# Interface mutations in a minibinder against a bacterial CBM20 domain-containing protein

The surface covered by the binder on its target, a bacterial CBM20 domain-containing protein, consisted mostly of loops, with a small contribution from strands. It presented tryptophan rings beside a mixture of acidic and basic side chains.

Target sequence: MLRAVDLSFNRSAMSAEVAAKAQARTVTVTFTVTVPSTTEATGRQVYIAGSLNRLDGGLPEWNPGGVVLSRLNATTWRITLTGTEGTALEYKYTLGTWEYTEKDDSCAELPNRQLTLTYGSSGVQSWNDTVMQWRNVAPCGN

Starting minibinder, 74 residues: QFEEVIERLLRAAQSGGEDAKRRFVRALERAFGRSKRMAAIVRRARRAFRRGLLGPDVIYEIVKQLERELRRAQ

The predicted pose of the binder on its target:
Amino acid sequence: MLRAVDLSFNRSAMSAEVAAKAQARTVTVTFTVTVPSTTEATGRQVYIAGSLNRLDGGLPEWNPGGVVLSRLNATTWRITLTGTEGTALEYKYTLGTWEYTEKDDSCAELPNRQLTLTYGSSGVQSWNDTVMQWRNVAPCGN
Amino acid sequence: QFEEVIERLLRAAQSGGEDAKRRFVRALERAFGRSKRMAAIVRRARRAFRRGLLGPDVIYEIVKQLERELRRAQ
């Protein structure tokens, strides 16, 4: 039902669906990630892993070393991704492998992070995340 | 062969969806639910799933723990 069809109530429902798909707009989302100061000494890069296959660009799904961020400074990393508004993401940050996945401030396991792409006023979405600790990086152990 | 079981569990874990997580727990229960040695591992996976904490990192840890126990049995 990608084309408008001029029929009574079915036309209205189909027109709304076609209009919704035609108005399904691209969101450019920029993730800005603050990481612990211990990150720099690891010599590792920051990665995002998740249901990223739902985004544009053929990104890998749940690959902890598949999508690298850009380092802005010792504690700030960034990546810009694109996808259709309304796309729901689950994701987690790593230093390249699951052995170096993010942990909470008590070094405990975290639920996956979630974000829904939202067009807002301009189709540009900014999202700020903070990684408290890394597994296998002080003060966290194994 | 436990290598093939481990690979299938890792692949299921890496897909990351709620159904994939549920299937991971069921596969563990089917394969190791009667093992006293593996009971703690299966329980950890089930608990993490119910609490919404069965992420790819936890699944990886569980699979590595399982791998170590299986190697000891040899």

All structures and effects on binding were computed rather than measured, with each outcome judged from the predicted interface. The binder met the target mainly through helix 4. Each variant was made from, and compared with, the best design up to that point, termed the reference.

## Helix 4 and the rim of the interface

Binder Y60, in helix 4, lay against target W98 and E99 and hydrogen-bonded to E99. Y to V at position 60 gave a worse predicted binder. The variant could not be placed on the target with confidence, and valine was probably too small to replace the broad packing surface of an aromatic ring.

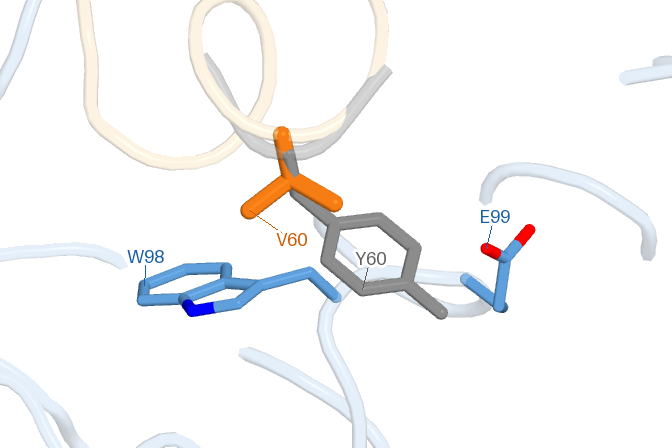
Y to V at position 60 beside target W98 and E99, with the old side chain in gray, the new one in orange and target residues in blue. Here and below, any dashes link polar atoms that lie close in one sampled model; only those that persist from model to model count as bonds in the text.

G to N at position 52 altered a binder loop residue that only grazed target P111. The sequence containing it was predicted to bind with about the same tightness, and it was not kept. Asparagine made the same marginal contact, suggesting that a side chain here had little to engage.

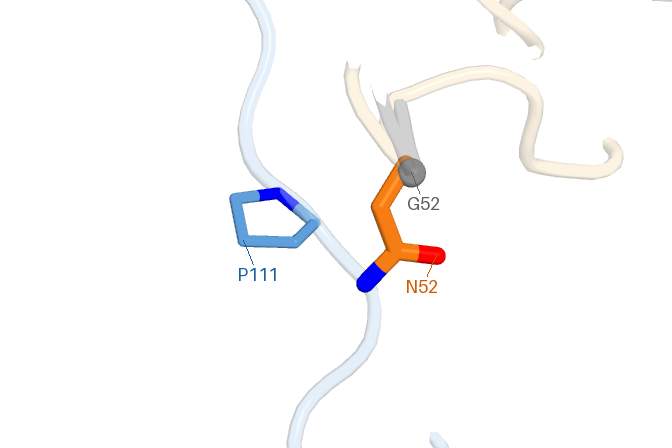
G to N at position 52, shown with target P111.

In helix 1, binder Q14 brushed target E61 and W62. Carrying Q to E at position 14, the binder formed a modelled interaction that roughly matched that of the reference, which stayed in place. The glutamate had no lasting contact with the target, and the backbone hydrogen bond between binder S15 and target W62 disappeared, implying that this edge contributed little.

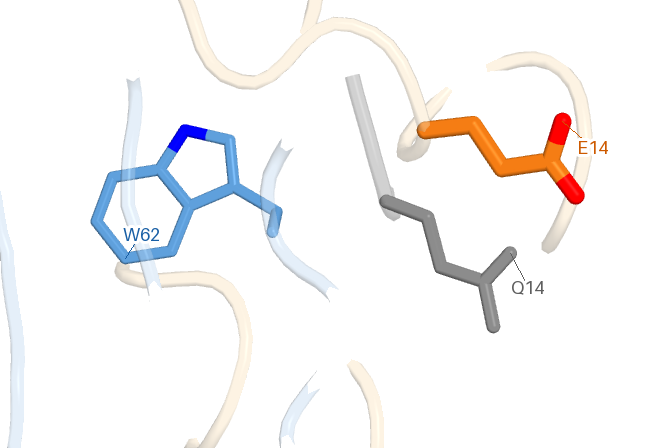
Q to E at position 14, shown with target W62.

## Helix 4 against the charged patch

Binder V58, in helix 4, rested against target E109. V to M at position 58 produced a worse binder in the prediction. No reliable binding geometry emerged, and the long, flexible methionine may have been a poor fit for a space suited to compact, branched valine.

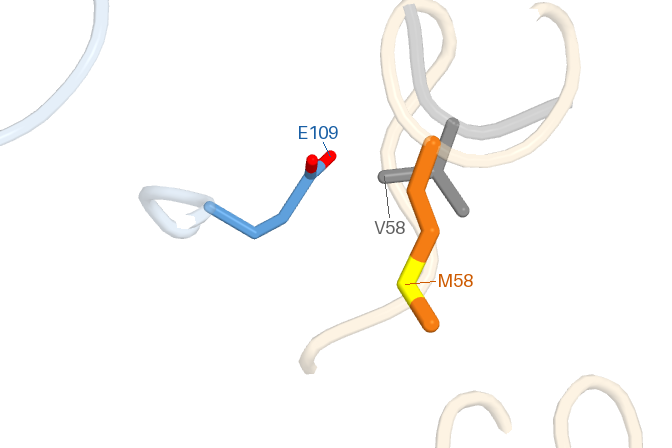
V to M at position 58, shown with target E109.

D to I at position 57 replaced a helix 4 aspartate that contacted target K92, W98 and T101 and formed a salt bridge with K92. The resulting sequence was predicted to bind far more loosely. Its placement was uncertain, but a hydrocarbon side chain would presumably have left the lysine without its charged partner.

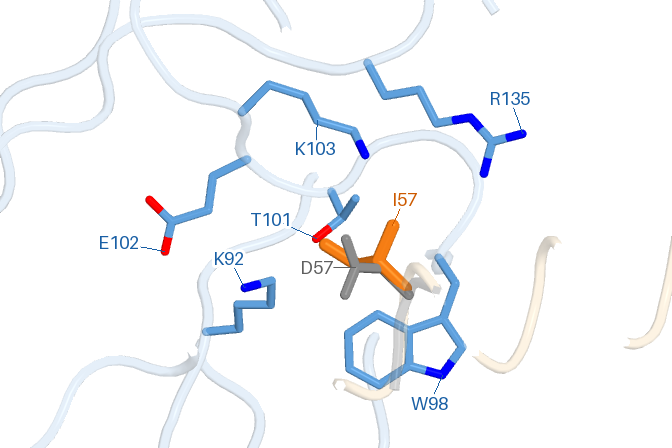
D to I at position 57, overlaid on the earlier design's pose, with target residues including K92, W98 and T101.

With D to N at position 57, which exchanged the same partner of target K92 for its amide, the computed interaction was weaker than that of the reference. Again the complex could not be modelled confidently. Because asparagine preserves size and polarity, the result pointed to a need for the negative charge itself.

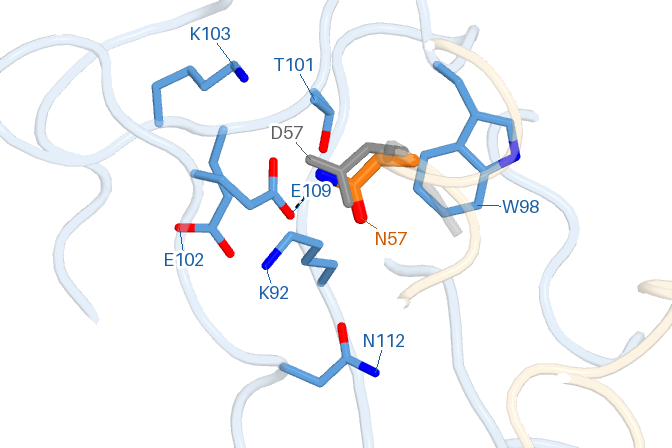
D to N at position 57, with target residues including K92, W98, T101 and E109.

Binder E61, in helix 4, formed salt bridges with target K103 and R135 and lay against R135, close to the like charge of target E109. E to N at position 61 gave a far better predicted binder, which became the reference.

The binder shifted on the target. Its N61 hydrogen-bonded to the backbone of target W98 and to N142, and packed against R135 and N142. Binder R44 gained hydrogen bonds to target N142 while approaching the positive R135, and the bonds from binder S15 to target W62 and from binder Y60 to target E99 were lost. The neutral amide probably relieved repulsion from E109 while supplying a hydrogen-bond donor, which a carboxylate lacks.

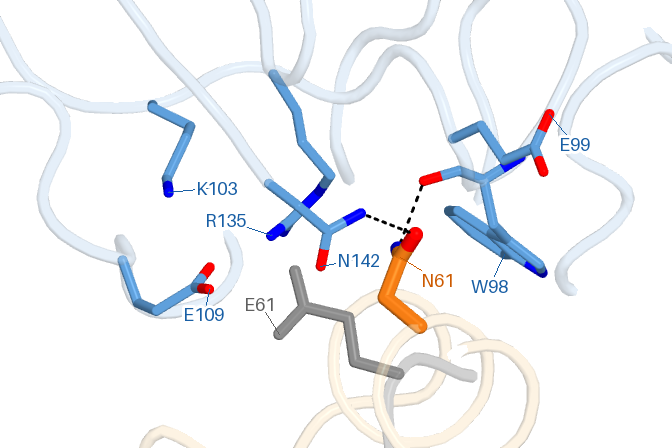
E to N at position 61, shown with target W98, E99, K103, E109, R135 and N142.

In the new reference, binder D57 touched target K92, W98 and T101, formed salt bridges with K92 and R135, hydrogen-bonded to T101 and sat near E109. The sequence containing D to F at position 57 was predicted to bind far more loosely. No dependable arrangement was found, consistent with a bulky, uncharged ring being unable to satisfy this polar site.

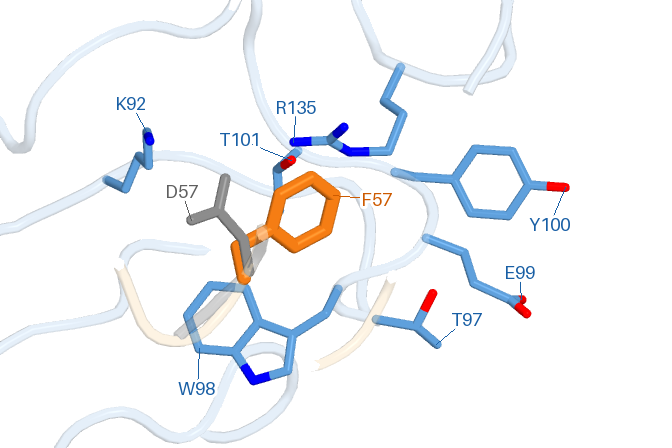
D to F at position 57, overlaid on the earlier design's pose, with target residues including K92, W98, T101 and R135.

## Helix 3 and the neighbouring helix 4

Binder R43, in helix 3, made no persistent contact with the target. Carrying R to A at position 43, the binder formed a predicted interaction about equal to that of the reference, and the mutation was not retained. Alanine did not engage the target either, so the arginine appeared dispensable.

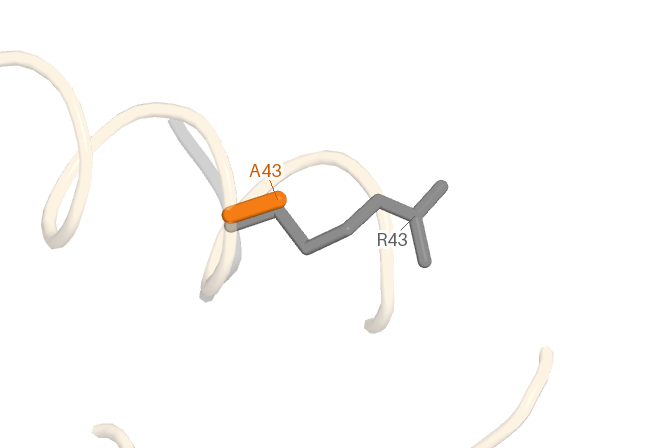
R to A at position 43, with no target residue near enough to be drawn.

V to W at position 58, at the binder's contact with target E109, yielded a far worse predicted binder. The model gave no trustworthy placement. An indole ring likely needed much more room than valine and kept helix 4 from seating against the target.

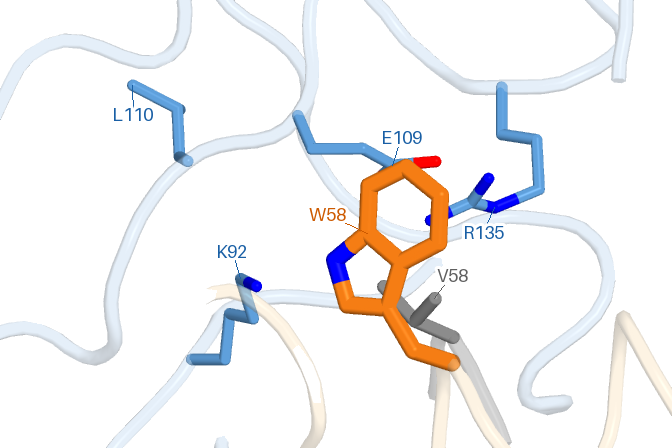
V to W at position 58, overlaid on the earlier design's pose, with target K92, E109, L110 and R135.

D to L at position 57 replaced the binder carboxylate paired with target K92 and R135. This sequence was computed to bind far more loosely, and its position on the target was unresolved. Leucine branches at the same carbon as aspartate, so a similar shape apparently could not substitute for charge and hydrogen bonding.

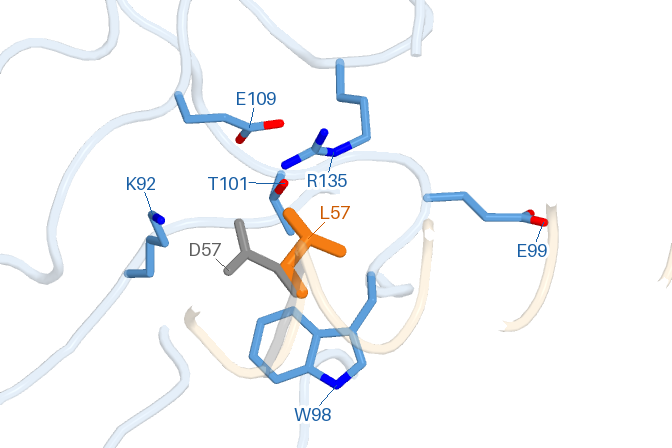
D to L at position 57, overlaid on the earlier design's pose, with target residues including K92, T101 and R135.

Binder N61 hydrogen-bonded to target N142 and the W98 backbone, and lay against R135. With N to D at position 61, the modelled interaction was far weaker than that of the reference. The aspartate formed a salt bridge with R135 and the binder shifted, restoring its Y60 hydrogen bond to target E99 but losing those from its R44 to target N142. Aspartate cannot donate to a backbone carbonyl, and its charge probably suited the nearby acidic residues poorly.

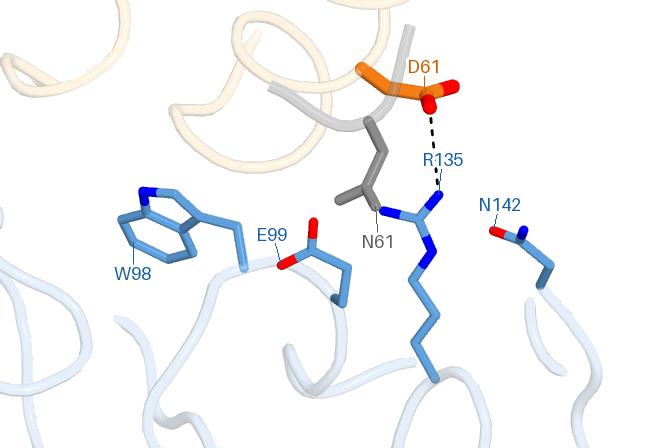
N to D at position 61, shown with target W98, E99, R135 and N142.

Binder I59 belonged to helix 4 but had no sustained contact with the target. I to M at position 59 gave a better predicted binder and was carried forward in the reference. Methionine also stayed clear of the target, and hydrogen bonds from binder R44 to target N142 and from binder D57 to target T101 were lost. The contacts did not explain the gain.

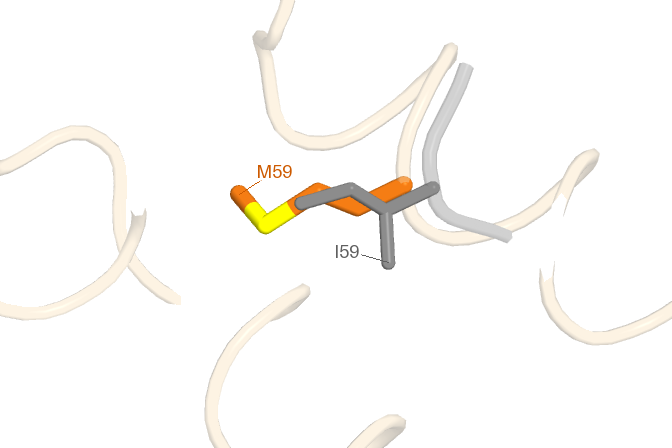
I to M at position 59, with no target residue near enough to be drawn.

V to S at position 58 placed a small polar side chain where the binder's valine met target E109. The sequence containing it was predicted to bind far more loosely. Serine scarcely reached E109, binder L53 lost its packing on that residue, and binder D57 lost its salt bridge with target R135. New hydrogen bonds from D57 to target T101 and from binder N61 to R135 apparently did not make up for the missing bulk.

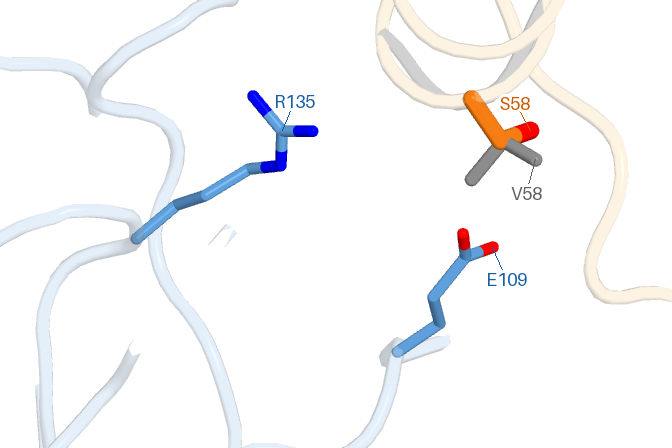
V to S at position 58, shown with target E109 and R135.

## The aromatic contact and helix 1

In this reference, binder Y60 lay against target W98 and E99 and again hydrogen-bonded to E99. Carrying Y to W at position 60, the binder formed a computed interaction comparable to that of the reference, so tyrosine stayed. Tryptophan kept the packing without the hydrogen bond, while binder N61 traded its bond to the target W98 backbone for one to N142. Taken with the valine variant, this suggested that aromatic surface mattered more than the hydroxyl.

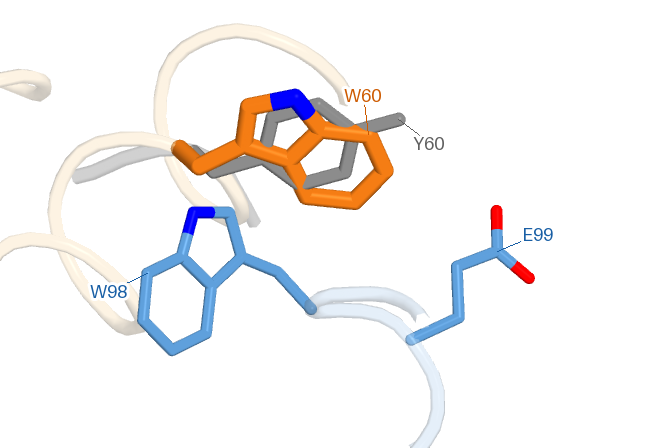
Y to W at position 60, shown with target W98 and E99.

Binder R8, in helix 1, had no regular partner on the target. R to E at position 8 brought essentially no change in predicted binding and was not kept. Glutamate found no partner either, and the charge reversal was probably too remote to matter.

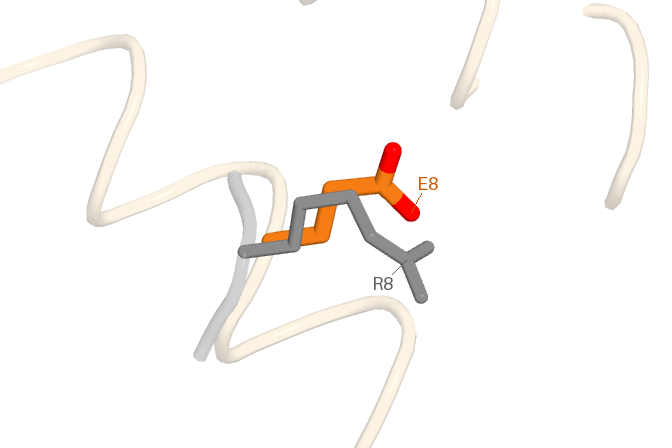
R to E at position 8, with no target residue near enough to be drawn.

## Helix 4 beside target E109 and R135

V to A at position 58 shortened the binder side chain resting on target E109. This sequence was predicted to bind far more loosely. Alanine made only glancing contact, and binder D57 lost its salt bridge with target R135, which instead hydrogen-bonded to binder N61. The resemblance to the serine variant implicated lost volume more than added polarity.

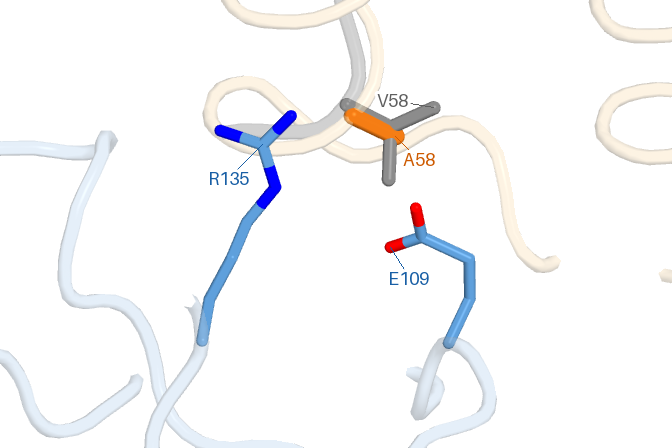
V to A at position 58, shown with target E109 and R135.

N to E at position 61 restored the starting residue where the binder's asparagine bonded to the target W98 backbone and touched R135. The modelled interaction was far weaker than that of the reference. Glutamate still touched R135 but lacked the backbone bond, and binder L53 no longer packed against target E109. As with aspartate, an acid seemed a poor substitute for a neutral donor.

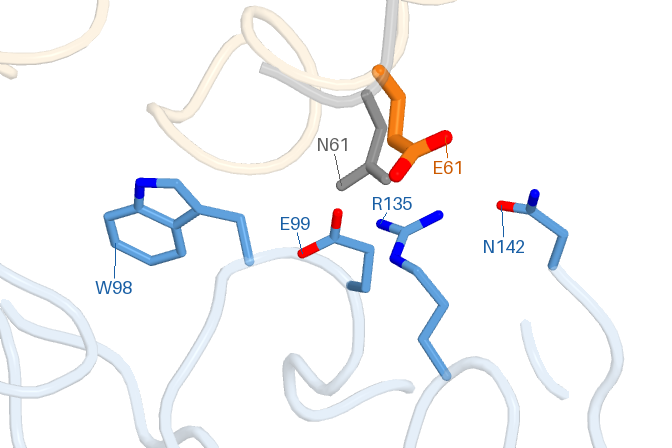
N to E at position 61, shown with target W98, E99, R135 and N142.

## The complete interface

The best design carried E to N at position 61 and I to M at position 59. Its interface was modelled with confidence, and it was predicted to bind far better than the starting design.

Final sequence: QFEEVIERLLRAAQSGGEDAKRRFVRALERAFGRSKRMAAIVRRARRAFRRGLLGPDVMYNIVKQLERELRRAQ

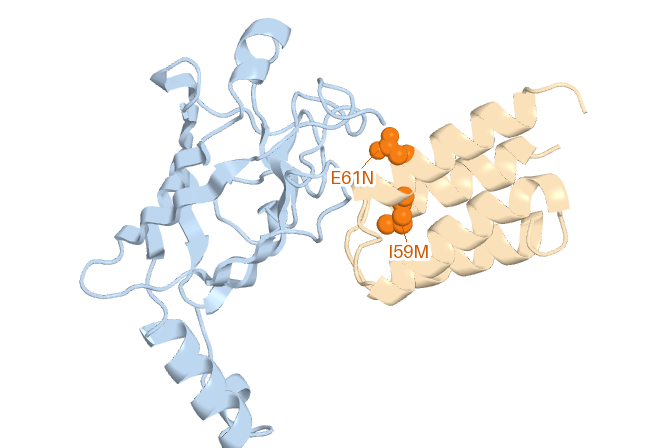
The final complex, with the target in pale blue, the binder in pale orange and side chains that differ from the start as orange spheres.

The predictions favored an interface carried by binder positions 57, 58, 60 and 61. Position 57 called for aspartate facing target K92 and R135, and position 58 for a valine-sized side chain against E109. Position 60 suited a large aromatic ring on target W98 and E99, and position 61 a neutral amide able to bond to the W98 backbone. Methionine was preferred to isoleucine at position 59 for reasons that remained unclear. Binder R44, L53 and P56 also made contacts but were not varied, while the mutations at positions 8, 14, 43 and 52 had little effect.

The predictions argued against removing the charge at position 57, enlarging or shrinking position 58, placing a small side chain at position 60, or putting an acid at position 61. On this mixed-charge surface, an acidic residue was favored at one position and disfavored a helical turn away, even though both could form salt bridges.